Q: The target is a DUF7674 domain-containing protein from an uncultured bacterium, and the binder is a nanobody.

Target sequence: MTTLVKRKLRPQTADELWTVLTEIFPGFSAHCEDEEIQPETTLHFVMTDFTTYFGGNRDTFSESQLRKLALFINNAVSVGDNLENAIGTCFLEHLRQVRGYKILAPFLSRQAKDKTHA

Starting nanobody: EVQLVESGGGLVQPGGSLRLSCAASGFTSSTYAMAWFRQAPGKEREGVSGIYSSDGSTYYADSVKGRFTISSDNAKNTVYLQMNSLRPEDTAVYYCARSDLTFVDVLEPGFYDYWGKGTLVTVSS

Here is the predicted structure of the unmutated complex.
């Protein structure tokens, strides 16, 4: 019986997702400094904001940050839940448009890369 | 200076028990994950057990569930792994690791920035 995936091991709310992303990318918290996460904020809303941040700052990230992000994404897209949908539709499908594909692709799984083809 | 120091490894017969300790020092964050990983010769490093500081939630690989118990003593900044019913296949170097990330797979080594040097556990007749 695997205990690797419990509810608390995966972000379930916008606030939890925002926390993971800001832990990997501290600059994301400054990107949203003017607005706080509202109670009605969705996973999709957070991922849309992150996509803008990621594309706008693509030349500033360390390999460690990119590897951690890709690992998080690769694990999320294998489960088929609301988190995978938000990552897929709001981030991966727009990754080429925001010019983020080249720096992240070396670390993405085939399953995750397939989702970058909107 | 941050540091993780493992202790408690050794030679034990099948069915025996060992308790590993990991003393952490120099860390300033109060929210973190700590985990034990192991690596047998010729094999990839694998997650064994993990614990979050925030709520004390514990996690175990299937191969050790029911036999191993992870715990923490926050006053001593120390995490323990109680290993019971040991088997020859548990033979490995055991590493303590720490991450400041939350809400990620606690047994995934790619999320950990801080590692101890490891302690050898040998289970043999």
């Amino acid at each position: 019986m695997t205990t690797l995936v419990k509810r608390k091991l995966r972000p379930q709310t916008a606030d939890e997702l925002w926390t993971v992303l800001t832990e990997i990318f501290p600059g994301f918290s400054a990107h949203c400094e003017d607005e706080e996460i509202q109670p009605e904020t969705t996973l999709h809303f957070v991922m849309t904001d992150f996509t803008t941040y990621f594309g706008g700052n693509r030349d500033t990230f360390s390999e460690s940050q990119l590897r951690k992000l890709a690992l998080f994404i690769n694990n999320a897209v294998s489960v088929g839940d609301n988190l995978e949908n938000a990552i897929g539709t709001c981030f991966l499908e727009h990754l080429r448009q925001v010019r983020g594909y080249k720096i992240l692709a070396p670390f993405l799984s085939r399953q995750a890369k397939d989702k970058t083809h909107a | 200076e941050v540091q993780l120091v493992e202790s408690g490894g050794g030679l034990v017969q099948p069915g025996g028990s060992l308790r590993l300790s990991c003393a952490a020092s120099g860390f300033t964050s109060s929210t973190y994950a700590m985990a034990w990983f192991r690596q047998a010769p010729g094999k990839e490093r694998e997650g064994v057990s993990g614990i979050y500081s925030s709520d004390g939630s514990t996690y175990y690989a299937d191969s050790v569930k029911g036999r191993f118990t992870i715990s923490s003593d926050n006053a001593k900044n120390t995490v323990y792994l109680q290993m019971n019913s040991l088997r020859p296949e548990d033979t490995a170097v055991y590493y303590c690791a720490r991450s400041d990330l939350t809400f990620v797979d606690v047994l995934e080594p790619g999320f950990y920035d801080y590692w101890g040097k490891g302690t050898l556990v040998t289970v043999s007749s």

With each chain numbered sequentially, rather than by an antibody scheme, how does this design sit?

A: CDR3 supplies most of the interface. Its Phe103 lies against target Pro11, Glu16, Thr19 and Val20, Leu101 meets target Glu23 and Ile24, and Thr102 hydrogen-bonds to that glutamate. Binder Val104 pairs backbones with target Leu9, which Val106 also touches. Further along, Glu108 rests on target Leu71, Phe111 covers target Leu71 and Phe72, and Asp113 forms a salt bridge with target Lys68.

In CDR2, Tyr52 and Tyr59 lean on target Leu9, and Asp55 pairs with target Lys8. All structures and outcomes here are computed, with no experimental measurement behind them. Each variant is compared with the reference, the best design so far.

Q: What does Thr102→His/Phe103→Trp/Glu108→Tyr do in CDR3?

A: It ranks far worse than the start. The side chains facing target Glu23, Val20 and Leu71 all grow, but the variant cannot be placed reliably, so no new contacts explain the drop.

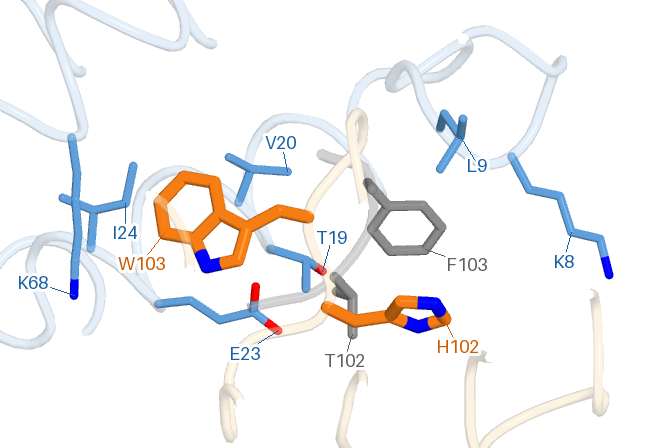
Phe103→Trp and Thr102→His are laid onto the earlier pose near target Val20 and Glu23, with old side chains gray, new ones orange and target residues blue. The close-ups each come from a single predicted structure, whose polar contacts are dashed; the text follows the consensus of the predictions, so the two can differ.

Q: What about Tyr59→Val/Glu108→Tyr/Phe111→Tyr, spanning CDR2 and CDR3?

A: This ranks better and becomes the reference. Tyr108 keeps the contact with target Leu71 and extends to Asn75 on the same helix. Tyr111 preserves the phenylalanine's packing and adds a hydrogen bond to the backbone of target Phe72. Val59 only grazes the target, where tyrosine lay against its Lys6 and Leu9.

Elsewhere, binder Tyr52 and Ser54 gain hydrogen bonds to target Lys8, while Val104 loses its backbone bond to target Leu9. Fuller coverage of the helix may explain the gain, though no change is isolated.

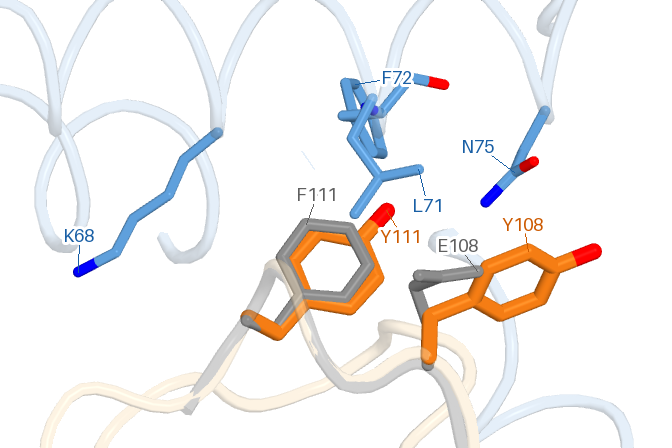
Phe111→Tyr and Glu108→Tyr are shown beside target Leu71, Phe72 and Asn75.

Q: And Thr102→His alone?

A: The variant is expected to be a stronger binder, so His102 is carried forward. Like threonine, it lies against target Glu23 and hydrogen-bonds to it through both backbone and side chain. Binder Tyr111 gains a bond to target Asn75, while Ser54 loses its bond to target Lys8. The imidazole may suit the carboxylate better, but such similar contacts leave the reason open.

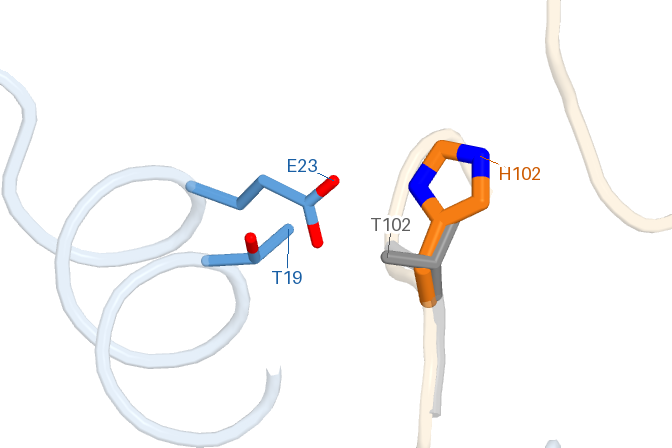
Thr102→His appears with target Thr19 and Glu23.

Q: How does Phe103→Trp fare by itself?

A: It ranks about level with the reference, so Phe103 stays. Both rings cover target Pro11, Glu16, Thr19 and Val20, where a loop meets a helix. Tryptophan adds packing against target Lys8 but gives up a backbone bond to it, keeping the one to target Arg10. The gain and loss may cancel.

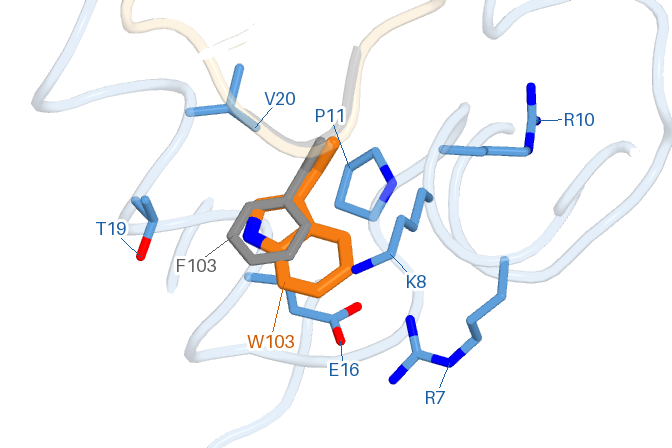
Phe103→Trp is drawn among target Lys8, Arg10, Pro11, Glu16, Thr19 and Val20.

Q: What happens with Tyr52→Ile/Val59→Tyr/His102→Ser?

A: A much weaker binder is predicted, with no dependable placement. The changes remove the CDR2 tyrosine that bonds to target Lys8's backbone, restore the original ring at 59, and shorten the partner of target Glu23. Either polar contact could matter, but their effects cannot be separated.

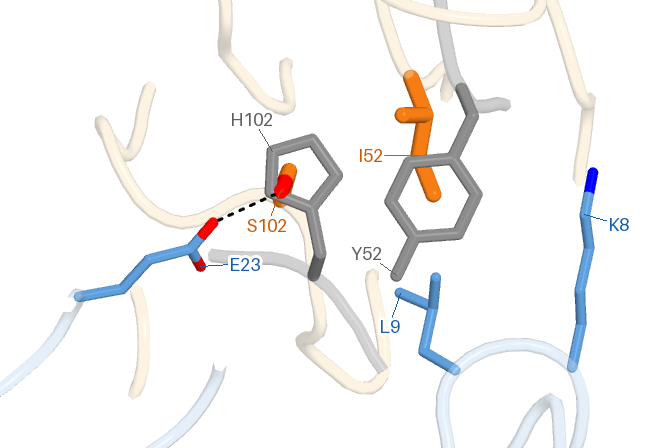
His102→Ser and Tyr52→Ile are shown with target Lys8, Leu9 and Glu23.

Q: And Tyr52→Trp/Ser57→Lys/Tyr111→Val?

A: That ranks far worse, and its position on the target is uncertain. Valine lacks the ring and hydroxyl with which Tyr111 engages target Leu71, Phe72 and Asn75. In CDR2, extra bulk and a positive charge arrive at positions that touch target Lys8. Lost packing, crowding and repulsion are all plausible causes.

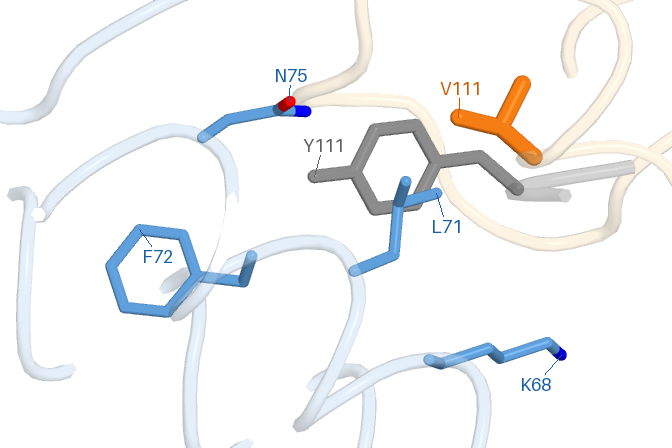
Tyr111→Val appears beside target Leu71, Phe72 and Asn75.

Q: Where does Ser54→Glu/Phe103→Arg/Val104→Ile land?

A: It ranks far worse, without a convincing bound structure. In the reference, Ser54 only brushes target Lys8, whereas Phe103 and Val104 both bond to the target's backbone and touch its Val20. A charged arginine may fit that partly nonpolar surface poorly, although the other changes could contribute.

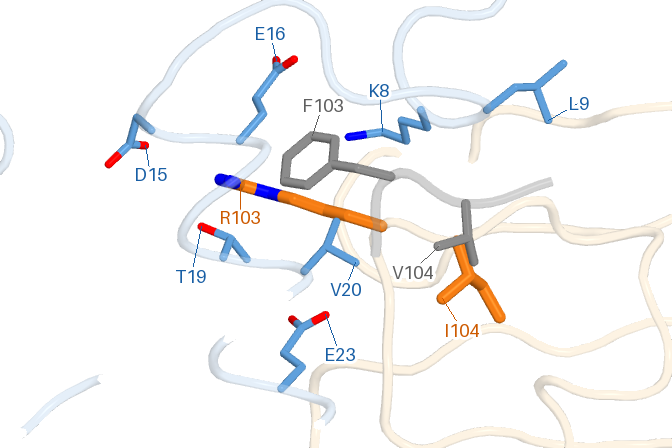
Phe103→Arg and Val104→Ile are overlaid on the earlier pose near target Lys8, Glu16 and Val20.

Q: What if Tyr108→Glu restores the starting residue?

A: The result is expected to be a much weaker binder. Glu108 still touches target Leu71 but no longer reaches Asn75, and the nanobody shifts. Binder Tyr52 moves from target Lys8 to Leu9, and Asp55 loses its salt bridge, though binder Asp105 now touches Lys8. This suggests that an uncharged side chain suits the leucine better and helps keep CDR2 seated in this design.

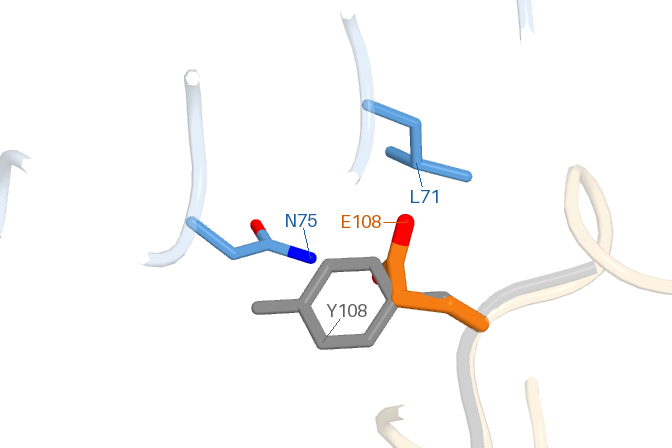
Tyr108→Glu is drawn with target Leu71 and Asn75.

Q: How about Asp55→Glu/Leu101→Arg/Phe103→Val?

A: It ranks far worse. The changes lengthen the acid paired with target Lys8, put a charge where leucine rests on target Glu23, and remove the ring over target Pro11 and Val20. Arginine near glutamate sounds attractive, but there is no trustworthy structure to show a pairing or locate the damage.

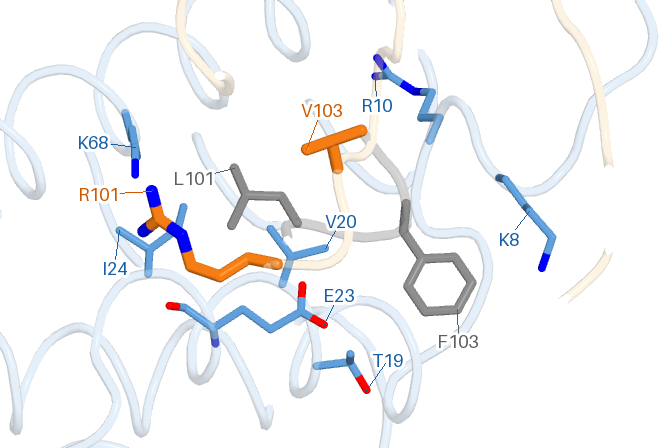
Phe103→Val and Leu101→Arg are set onto the earlier pose near target Val20, Glu23 and Ile24.

Q: What does His102→Lys give?

A: Binding is predicted to be much weaker, and no clear arrangement emerges. Lysine could complement target Glu23 in charge, yet threonine and histidine both engage it with shorter side chains. Reach and hydrogen-bond geometry probably matter more here than charge.

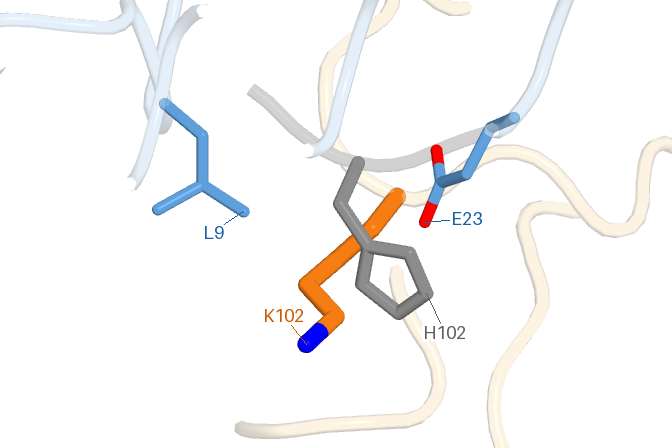
His102→Lys is shown with target Leu9 and Glu23.

Q: And Asp113→Glu, near the end of CDR3?

A: This ranks far worse despite keeping the charge. Asp113 forms the salt bridge to target Lys68, and an extra methylene might misplace the carboxylate or disturb the loop. The modelled complex is too uncertain to say.

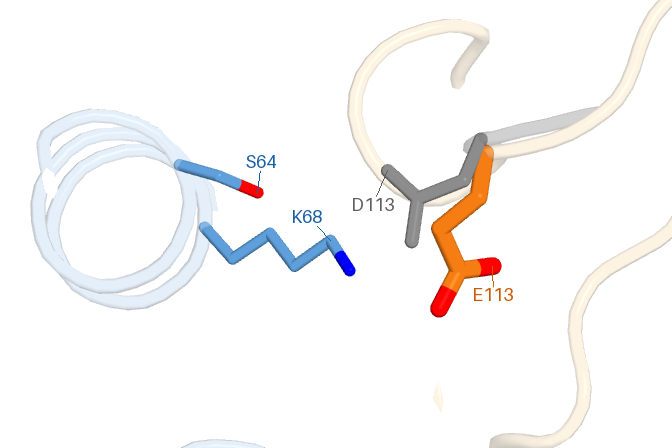
Asp113→Glu is superimposed on the earlier pose beside target Ser64 and Lys68.

Q: What comes of Thr58→Asn/Leu101→Val/Phe103→Tyr?

A: A weaker binder is expected. Asn58 in CDR2 brushes target Thr2 and Val5, where threonine has no consistent contact. Val101 only skims target Glu23, against which leucine packs. Tyr103 covers the same patch as phenylalanine but loses the backbone bonds to target Lys8 and Arg10, and binder Tyr111 loses its bond to target Asn75. Together these suggest a looser CDR3 fit.

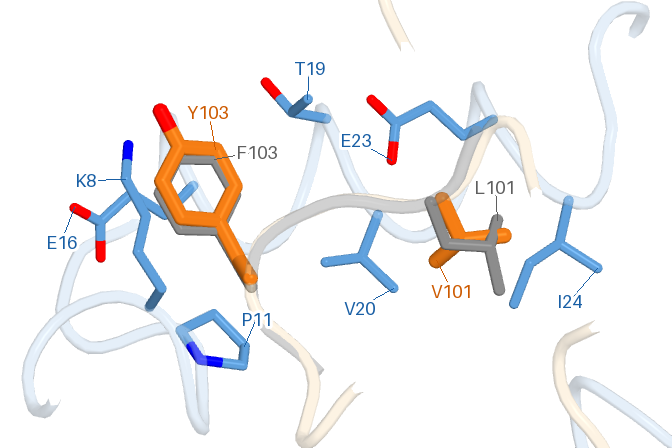
Phe103→Tyr and Leu101→Val appear with target Pro11, Val20, Glu23 and Ile24.

Q: How does Asp100→Asn/Leu101→Gly/Tyr108→Phe compare?

A: It ranks far worse and has no reliable placement. Asp100, in light contact with target Glu23, loses its charge, and the ring over target Leu71 and Asn75 loses its hydroxyl. Glycine removes Leu101's packing and may make CDR3 too flexible, but it cannot be singled out.

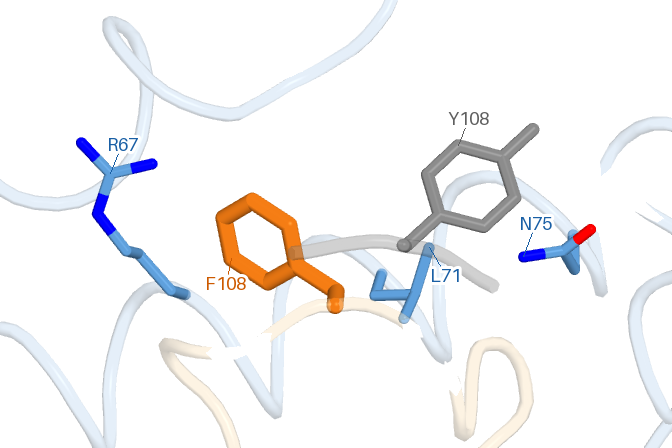
Tyr108→Phe is drawn beside target Arg67, Leu71 and Asn75.

Q: And Asp100→Glu/Phe103→Trp/Tyr108→Leu?

A: This variant ranks better, and all three changes enter the reference. Glu100 touches target Glu23 as lightly as aspartate does. Trp103 again exchanges a backbone bond to target Lys8 for packing against it. Leu108 keeps a nonpolar contact with target Leu71 but does not reach Asn75, and binder Tyr111 loses its bond to that asparagine.

Since tryptophan alone makes little difference, the gain presumably involves the other changes or the combination. The contacts do not clearly explain it.

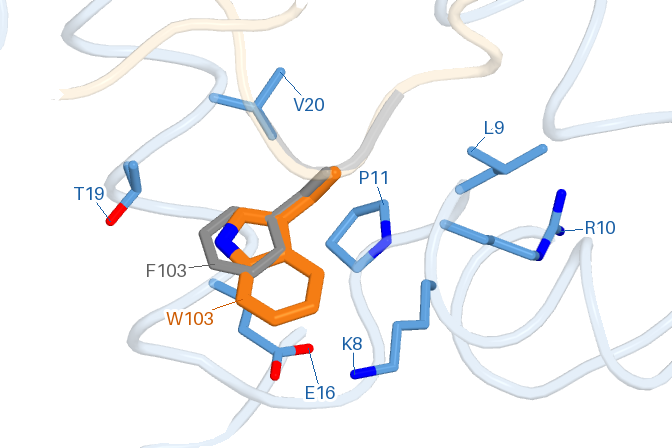
Phe103→Trp is shown against target Lys8, Arg10, Pro11, Glu16, Thr19 and Val20.

Q: What does Trp103→Lys do?

A: It is expected to be a much weaker binder. Lysine makes a salt bridge with target Glu16 but gives up the ring's contacts with target Lys8, Pro11, Thr19 and Val20, and the backbone bond to Arg10. Binder Asp55 also loses its salt bridge, and Val59 and His102 lose packing. One charge pair apparently cannot replace that broad coverage.

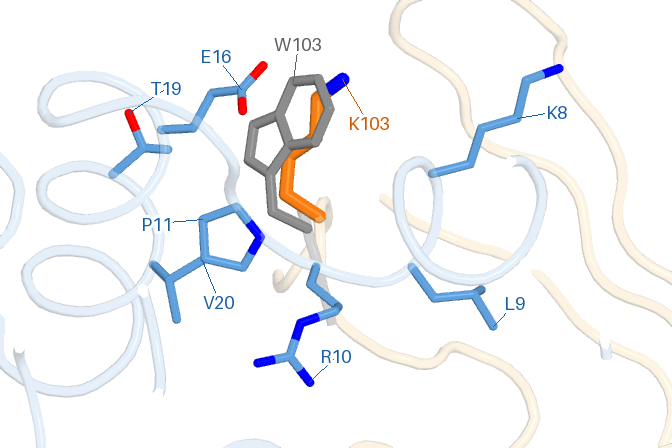
Trp103→Lys appears among target Lys8, Pro11, Glu16, Thr19 and Val20.

Q: Which design is best overall?

A: The one carrying Tyr59→Val/Asp100→Glu/Thr102→His/Phe103→Trp/Glu108→Leu/Phe111→Tyr. It ranks far better than the start, and its interface is predicted with moderate confidence.

Final sequence: EVQLVESGGGLVQPGGSLRLSCAASGFTSSTYAMAWFRQAPGKEREGVSGIYSSDGSTVYADSVKGRFTISSDNAKNTVYLQMNSLRPEDTAVYYCARSELHWVDVLLPGYYDYWGKGTLVTVSS

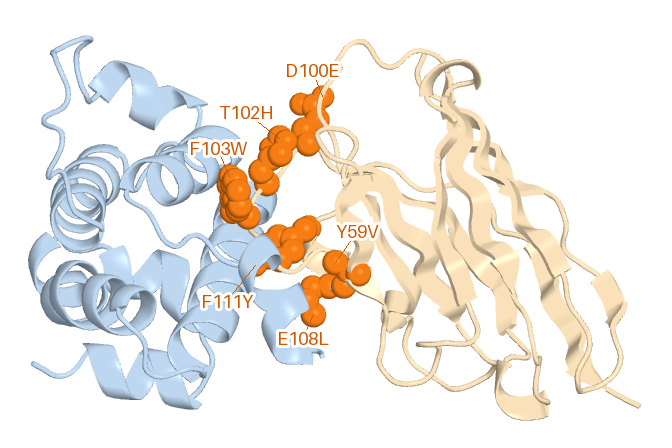
The whole final complex shows the target in pale blue and the binder in pale orange, with side chains that differ from the start as orange spheres.

Q: What does this target want from a binder?

A: The predictions favor a CDR3 that covers two patches. At the first, they favor phenylalanine or tryptophan at 103 over target Pro11, Thr19 and Val20, with Leu101 and a hydrogen-bonding His102 against target Glu23. At the second, they favor uncharged leucine or tyrosine at 108 on target Leu71, and the better designs carry Tyr111, which both packs and bonds to target Phe72's backbone. Those designs also keep Tyr52 near target Lys8 and Leu9, and aspartates at 55 and 113 paired with target Lys8 and Lys68.

The predictions disfavor lysine at 102 or 103, despite the nearby target glutamates, and glutamate at 108 or 113. Shrinking binder 101 or 111 and replacing Tyr52 also look risky, though that evidence comes only from combined changes. Context matters too: His102, Trp103 and Tyr108 together rank far worse in the starting design, yet are tolerated once Val59 and Tyr111 are present.